Client: The target is the putative sulfur carrier protein YedF from Salmonella typhi.

Target sequence: MKNIVPDYRLDMVGEPCPYPAVATLEAMPQLKKGEILEVVSDCPQSINNIPLDARNHGYTVLDIQQDGPTIRYLIQK

Starting nanobody: QLQLVESGGGLVQAGGSMRLSCAASRNIRALVVGWHRQAPGKQRELVAKIDKGTTTYADSVKGRFTISRDNTKNTVYLQMNSLKVEDTAVYYCAARYRGMRLSYWGQGTQVTVSS

Folding the sequences together gives this model.
């Protein structure tokens, strides 16, 4: 069911918390309404920080997928 | 917002060397960072770009300029050697997140090469 194709990908693998969340919040304003950002992170606290930050800024969290230590987020503007 | 501050510009004699610095307000590991320049009456042109371990240079500066970065200082450098009068320009630092279109720009620093 998850056949969503993101418009942009933000690769934050290897970056410590909170930098994946910071980068997400800096990138999202650059998107047009309806565009989708894929964020990839392996810092554990991002599972709490990225979805919370997205919702607080009015973005939509479309999907969260964990593959081992790596977490993939799809966030729509 | 990500802020970039250039420094190190000034007056230098032809054949000389100069190092420009671009200090970022946060971690730069995930950024593609480049140096651009604009000479009077010319369009702004890419001079050098660094994306993790990959560097790219304009043909006009290959062998003379070196881009590098220090992630612990959130700083990107442009080492300029064998400077020519033609290198005179305002030099701008620009950065963007990998995969994104919009760049953040510094204010520029003047480099003047006298004969």
């Amino acid at each position: 069911m998850k056949n969503i194709v993101p418009d942009y990908r933000l690769d934050m693998v290897g970056e410590p918390c909170p930098y994946p969340a910071v980068a997400t919040l800096e990138a999202m304003p650059q998107l047009k309404k309806g565009e989708i950002l894929e964020v990839v992170s392996d810092c554990p606290q991002s599972i709490n920080n990225i979805p919370l930050d997205a919702r607080n800024h009015g973005y939509t969290v479309l999907d969260i997928q964990q593959d081992g230590p790596t977490i993939r987020y799809l966030i729509q503007k | 917002q990500l802020q970039l501050v250039e420094s190190g510009g000034g007056l230098v004699q032809a054949g000389g060397s100069m190092r420009l610095s671009c200090a970022a307000s946060r971690n730069i590991r995930a950024l593609v960072v480049g140096w651009h320049r604009q000479a009077p009456g010319k369009q702004r042109e890419l001079v050098a770009k660094i994306d993790k371990g990959t560097t790219t240079y304009a043909d006009s500066v290959k062998g003379r300029f070196t881009i590098s970065r220090d992630n612990t200082k959130n700083t990107v450098y442009l080492q300029m050697n064998s400077l020519k009068v033609e290198d005179t320009a305002v030099y701008y630092c620009a950065a963007r997140y990998r995969g994104m279109r919009l760049s953040y720009w510094g204010q520029g620093t003047q480099v003047t090469v006298s004969s």

Consultant: All structures and binding changes discussed here are computed predictions, not experimental observations.

Client: Can you tell me whether the nanobody mutations N27F and R29D damage the interface?

Consultant: Yes, predicted binding suffers. In the binder's CDR1 loop, N27 rests against target Y19, while R29 forms a salt bridge with target E15 and hydrogen-bonds to the target's G14 backbone. The variant has no reliable pose, but aspartate would plausibly repel E15.

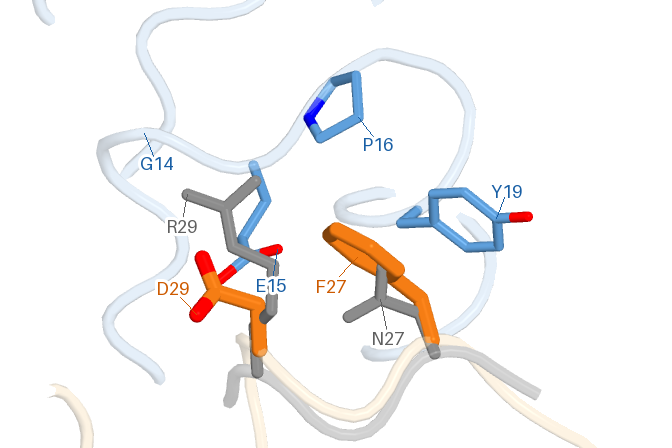
N27F and R29D near target G14, E15, P16 and Y19, with old side chains gray, new ones orange and target residues blue. Only one of the repeated predictions is pictured each time, with dashes for its possible hydrogen bonds; the discussion ignores those that don't recur across predictions.

Client: Do Y97F and M100E strengthen or weaken the complex?

Consultant: They are predicted to weaken it. In CDR3, Y97 touches target L10 and A23 and hydrogen-bonds to E26; binder M100 lies against target Y8, A27 and Q30. The new arrangement is uncertain, though losing a hydroxyl or putting charge on a largely nonpolar patch could hurt.

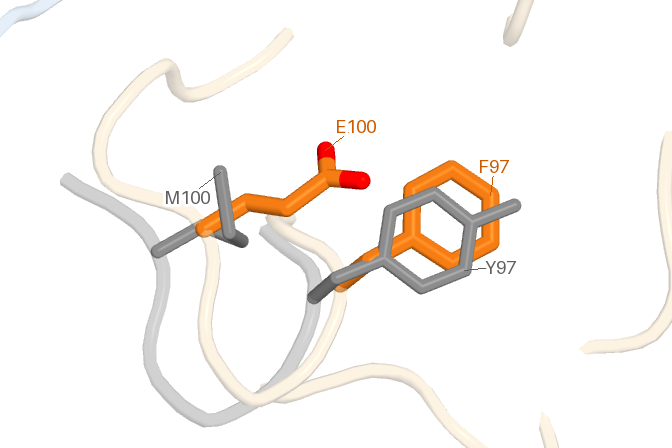
Y97F and M100E, with the old binder overlaid on the new pose.

Client: Is binding preserved, improved, or reduced following R26Y and R98Y?

Consultant: Reduced, in the prediction. Binder R26 touches target V22 and pairs with E26, whereas binder R98 only grazes target R9, L10 and D11. Neither tyrosine is placed confidently; losing the E26 salt bridge is one possible cost.

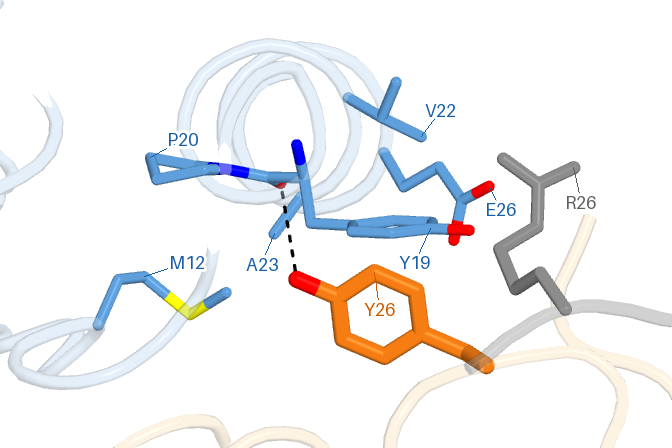
R26Y near target Y19, V22, A23 and E26.

Client: Is the R98Y, Y104S variant better, worse, or the same as the running best?

Consultant: Worse, as modelled. Binder Y104 hydrogen-bonds to target Q30 and the E26 backbone. Serine is probably too short to do so, but no dependable structure shows what either mutation does.

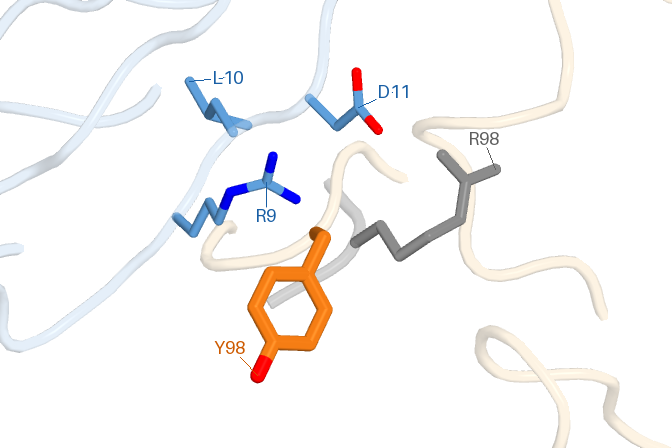
R98Y beside target R9, L10 and D11.

Client: Do R26L and G99I damage the interface?

Consultant: Yes, binding is expected to suffer. Leucine cannot keep the salt bridge to target E26, and isoleucine may strain the loop where glycine skims target Y8 and R9. Their new contacts are unresolved.

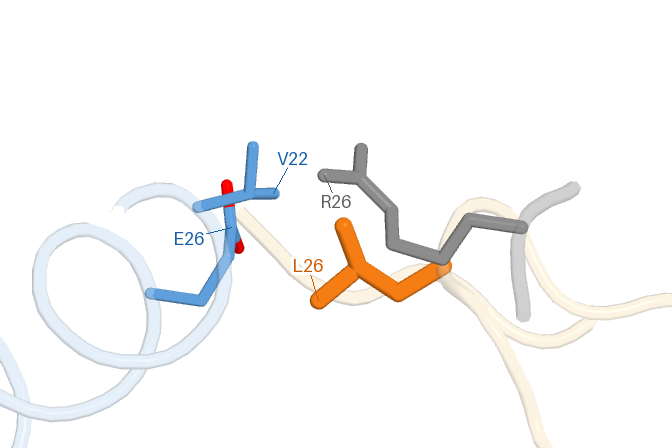
R26L beside target V22 and E26.

Client: Do R98Q and Y104R strengthen or weaken the complex?

Consultant: They weaken the modelled complex, so the starting design remains the running best. Binder R98 has little contact to lose, which casts suspicion on losing Y104's hydrogen bonds, although the variant's placement is uncertain.

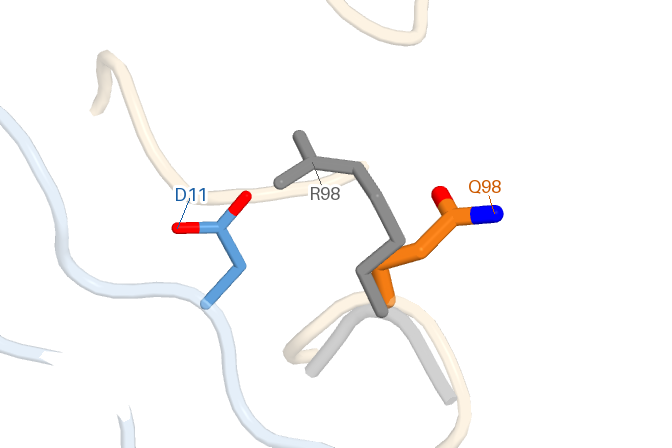
R98Q beside target D11.

Client: Is binding preserved, improved, or reduced following N27R and R101N?

Consultant: Predicted binding improves, and both mutations carry forward. Binder R27 keeps the contact with target Y19, reaches P16 and forms a salt bridge with E15. Binder N101 gives up a hydrogen bond to target Y8 and a salt bridge to E35, while binder M100 gains target L37. The new charge pair plausibly outweighs those losses.

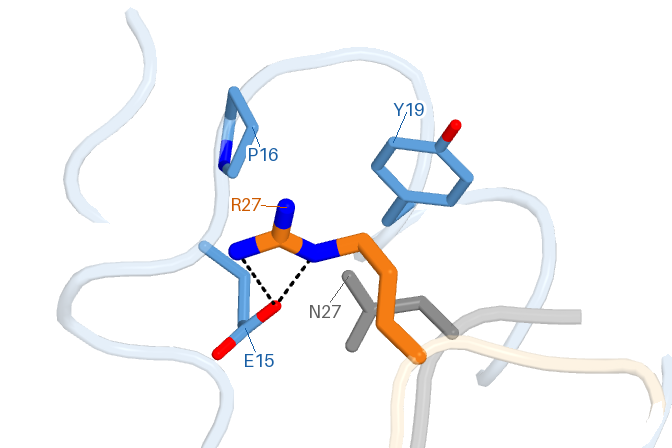
N27R beside target E15, P16 and Y19.

Client: Is the A30S, N101R variant better, worse, or the same as the running best?

Consultant: Worse, by prediction. Serine touches target M12 and E15 just as alanine does, and arginine regains its hydrogen bond to target Y8. These contacts do not explain the decline.

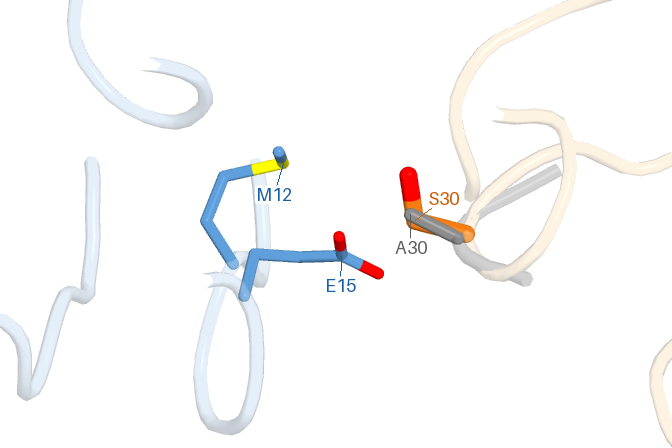
A30S beside target M12 and E15.

Client: Would R27N with L102P damage the interface?

Consultant: Yes, computed binding suffers. The reversion removes the charge that pairs with target E15, and proline may distort the loop where leucine meets target Q30. No trustworthy pose emerges to test either idea.

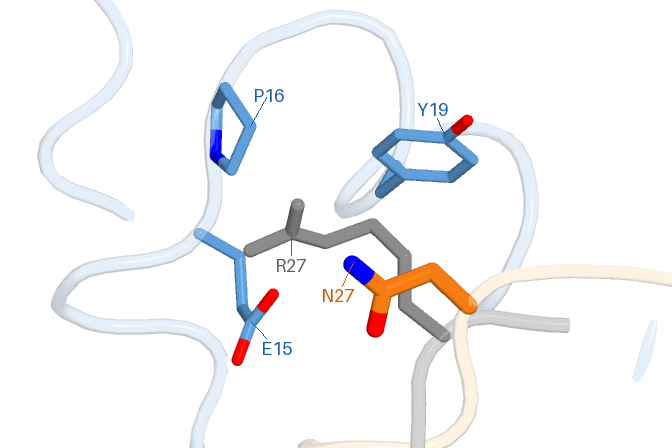
R27N beside target E15, P16 and Y19.

Client: Do A30G and M100W strengthen or weaken the complex?

Consultant: They are predicted to weaken it greatly. Glycine removes the methyl group lying against target M12 and E15, and tryptophan may be too bulky for methionine's place among target Y8, A27 and L37. The new geometry is uncertain.

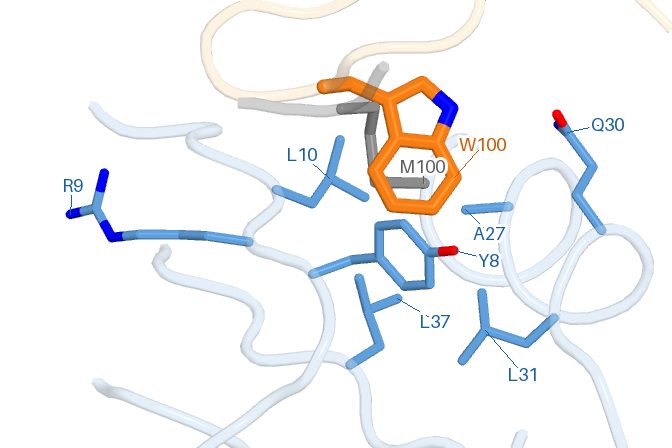
M100W among target Y8, L10, A27, Q30, L31 and L37.

Client: Is binding preserved, improved, or reduced following R26K and G99D?

Consultant: Reduced, as computed. Lysine keeps the salt bridge to target E26 but loses arginine's packing, and aspartate hardly reaches the target. Binder L2 and Y104 lose hydrogen bonds to target E26, and binder M100 leaves target L37. Gains elsewhere, including a salt bridge from binder K52 to target D11, apparently fall short.

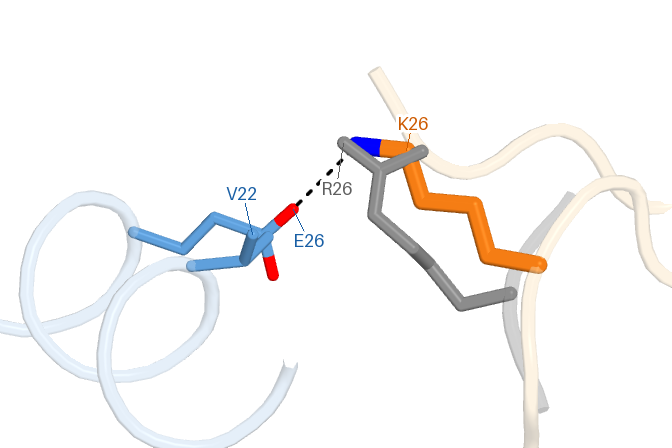
R26K beside target V22 and E26.

Client: Is the V33M, M100F variant better, worse, or the same as the running best?

Consultant: Better in the prediction, and it becomes the running best. Binder F100 keeps target Y8, A27 and L37 and adds Q30 and L31, although binder L2 and Y104 lose their hydrogen bonds. Position 33 has no stable target contact before or after, so the ring's fit against this largely nonpolar patch is the likelier explanation, though it is not tested alone.

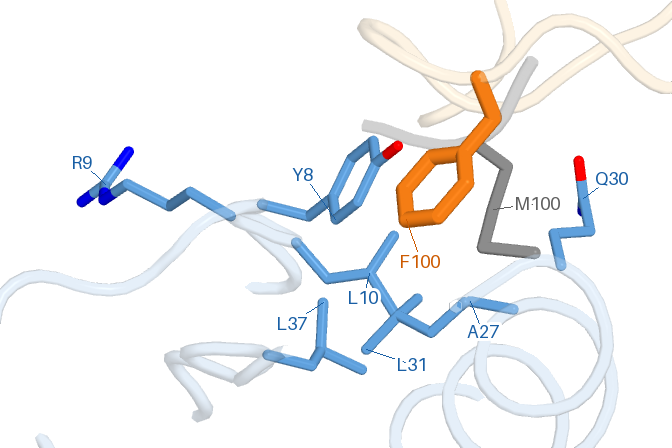
M100F near target Y8, A27, Q30, L31 and L37, with the old binder overlaid on the new pose.

Client: On this background, do A30S and N101R damage the interface?

Consultant: Yes, modelled binding suffers. Serine keeps target E15 but loses M12, while arginine hydrogen-bonds to the target's D7 backbone. Binder R98 gains contacts with target D11, but binder R29 loses its salt bridge to target E15 and binder R27 leaves target P16, suggesting a loosened CDR1.

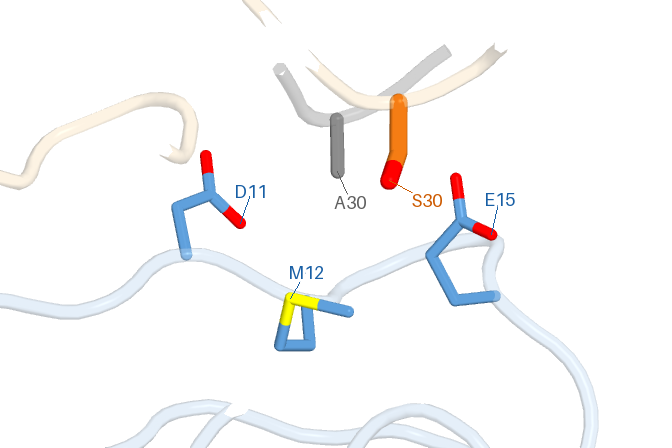
A30S near target D11, M12 and E15.

Client: Do A30S and S103V strengthen or weaken the complex?

Consultant: They weaken it sharply in the prediction, leaving no reliable pose. Binder S103 has no lasting target contact to lose. A30S recurs in losing rounds, so its hydroxyl may be unwelcome beside target M12, though the size of this drop is unexplained.

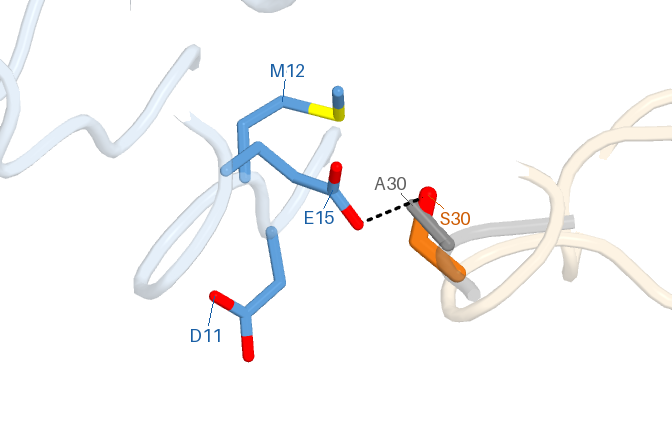
A30S with target D11, M12 and E15.

Client: Is binding preserved, improved, or reduced following N101R and S103V?

Consultant: Improved, as modelled, and both are kept. Where N101 only brushes target Q30, binder R101 hydrogen-bonds with it through backbone atoms. Binder V103 makes no stable contact, and R29 gains packing against target E15. Neither mutation earns sole credit, but each loses when paired with A30S, which further implicates that serine.

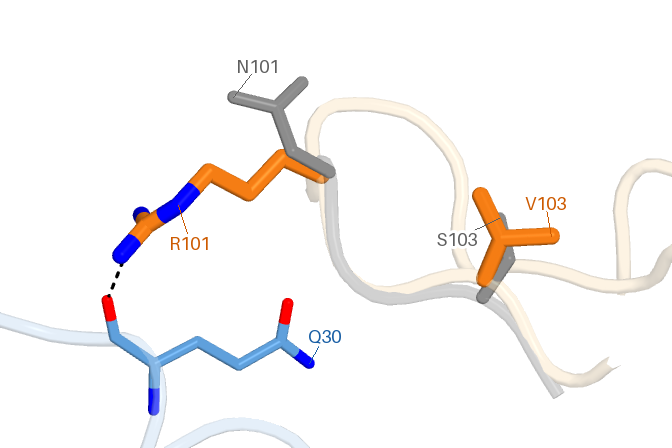
N101R and S103V with target Q30.

Client: Is the F100M, L102Y variant better, worse, or the same as the running best?

Consultant: Predicted to be worse. Methionine trades target L10 for L37, and tyrosine keeps leucine's packing and backbone hydrogen bond with target Q30. Binder R101, however, loses its hydrogen bonds to Q30, so the previous pair may position the loop better.

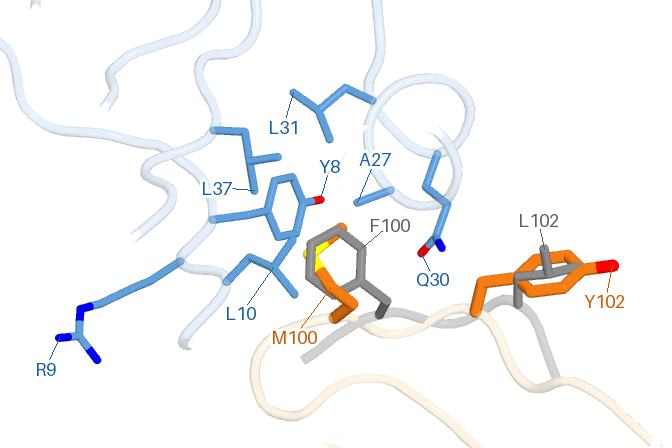
F100M and L102Y near target Y8, L10, A27, Q30 and L37.

Client: Can you tell me whether R27N and T56D damage the interface?

Consultant: Yes, predicted binding suffers badly. Asparagine keeps target Y19 but loses P16 and the E15 salt bridge, and new hydrogen bonds nearby apparently fail to compensate. Binder position 56, in CDR2, has no steady contact either way, making the lost arginine the likelier cause.

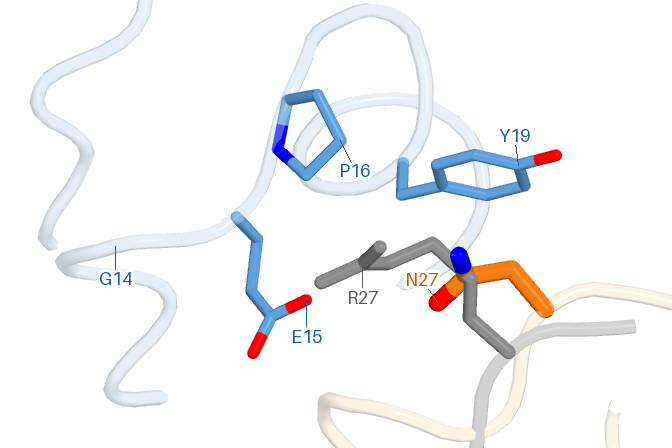
R27N near target G14, E15, P16 and Y19.

Client: Which design is best overall?

Consultant: The one carrying N27R, V33M, M100F and S103V, with its original R101 restored. It is predicted to bind far better than the start, with moderate confidence in the interface.

Its sequence: QLQLVESGGGLVQAGGSMRLSCAASRRIRALVMGWHRQAPGKQRELVAKIDKGTTTYADSVKGRFTISRDNTKNTVYLQMNSLKVEDTAVYYCAARYRGFRLVYWGQGTQVTVSS

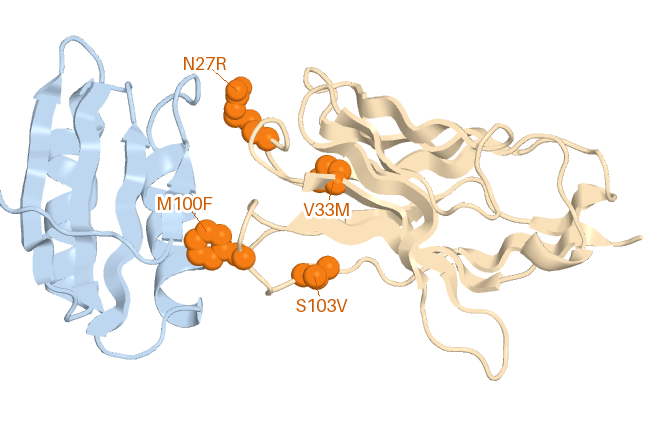
The whole final complex, with the target pale blue, the binder pale orange and side chains that differ from the start as orange spheres.

Client: What does this target want from a binder?

Consultant: The predictions favor an arginine-rich CDR1: R26 pairing with target E26, R27 and R29 pairing with target E15, and R27 also covering target P16 and Y19. Binder position 30 suits a small, nonpolar alanine against target M12. In CDR3, they favor Y97, which packs against target L10 and A23 and hydrogen-bonds to E26, and phenylalanine at 100 against target Y8, L10 and A27, with binder R101 and L102 holding target Q30 through backbone hydrogen bonds.

They disfavor replacing the CDR1 arginines, serine or glycine at binder position 30, and glutamate or tryptophan at 100. Because the mutations come in pairs, each single-position preference remains an inference.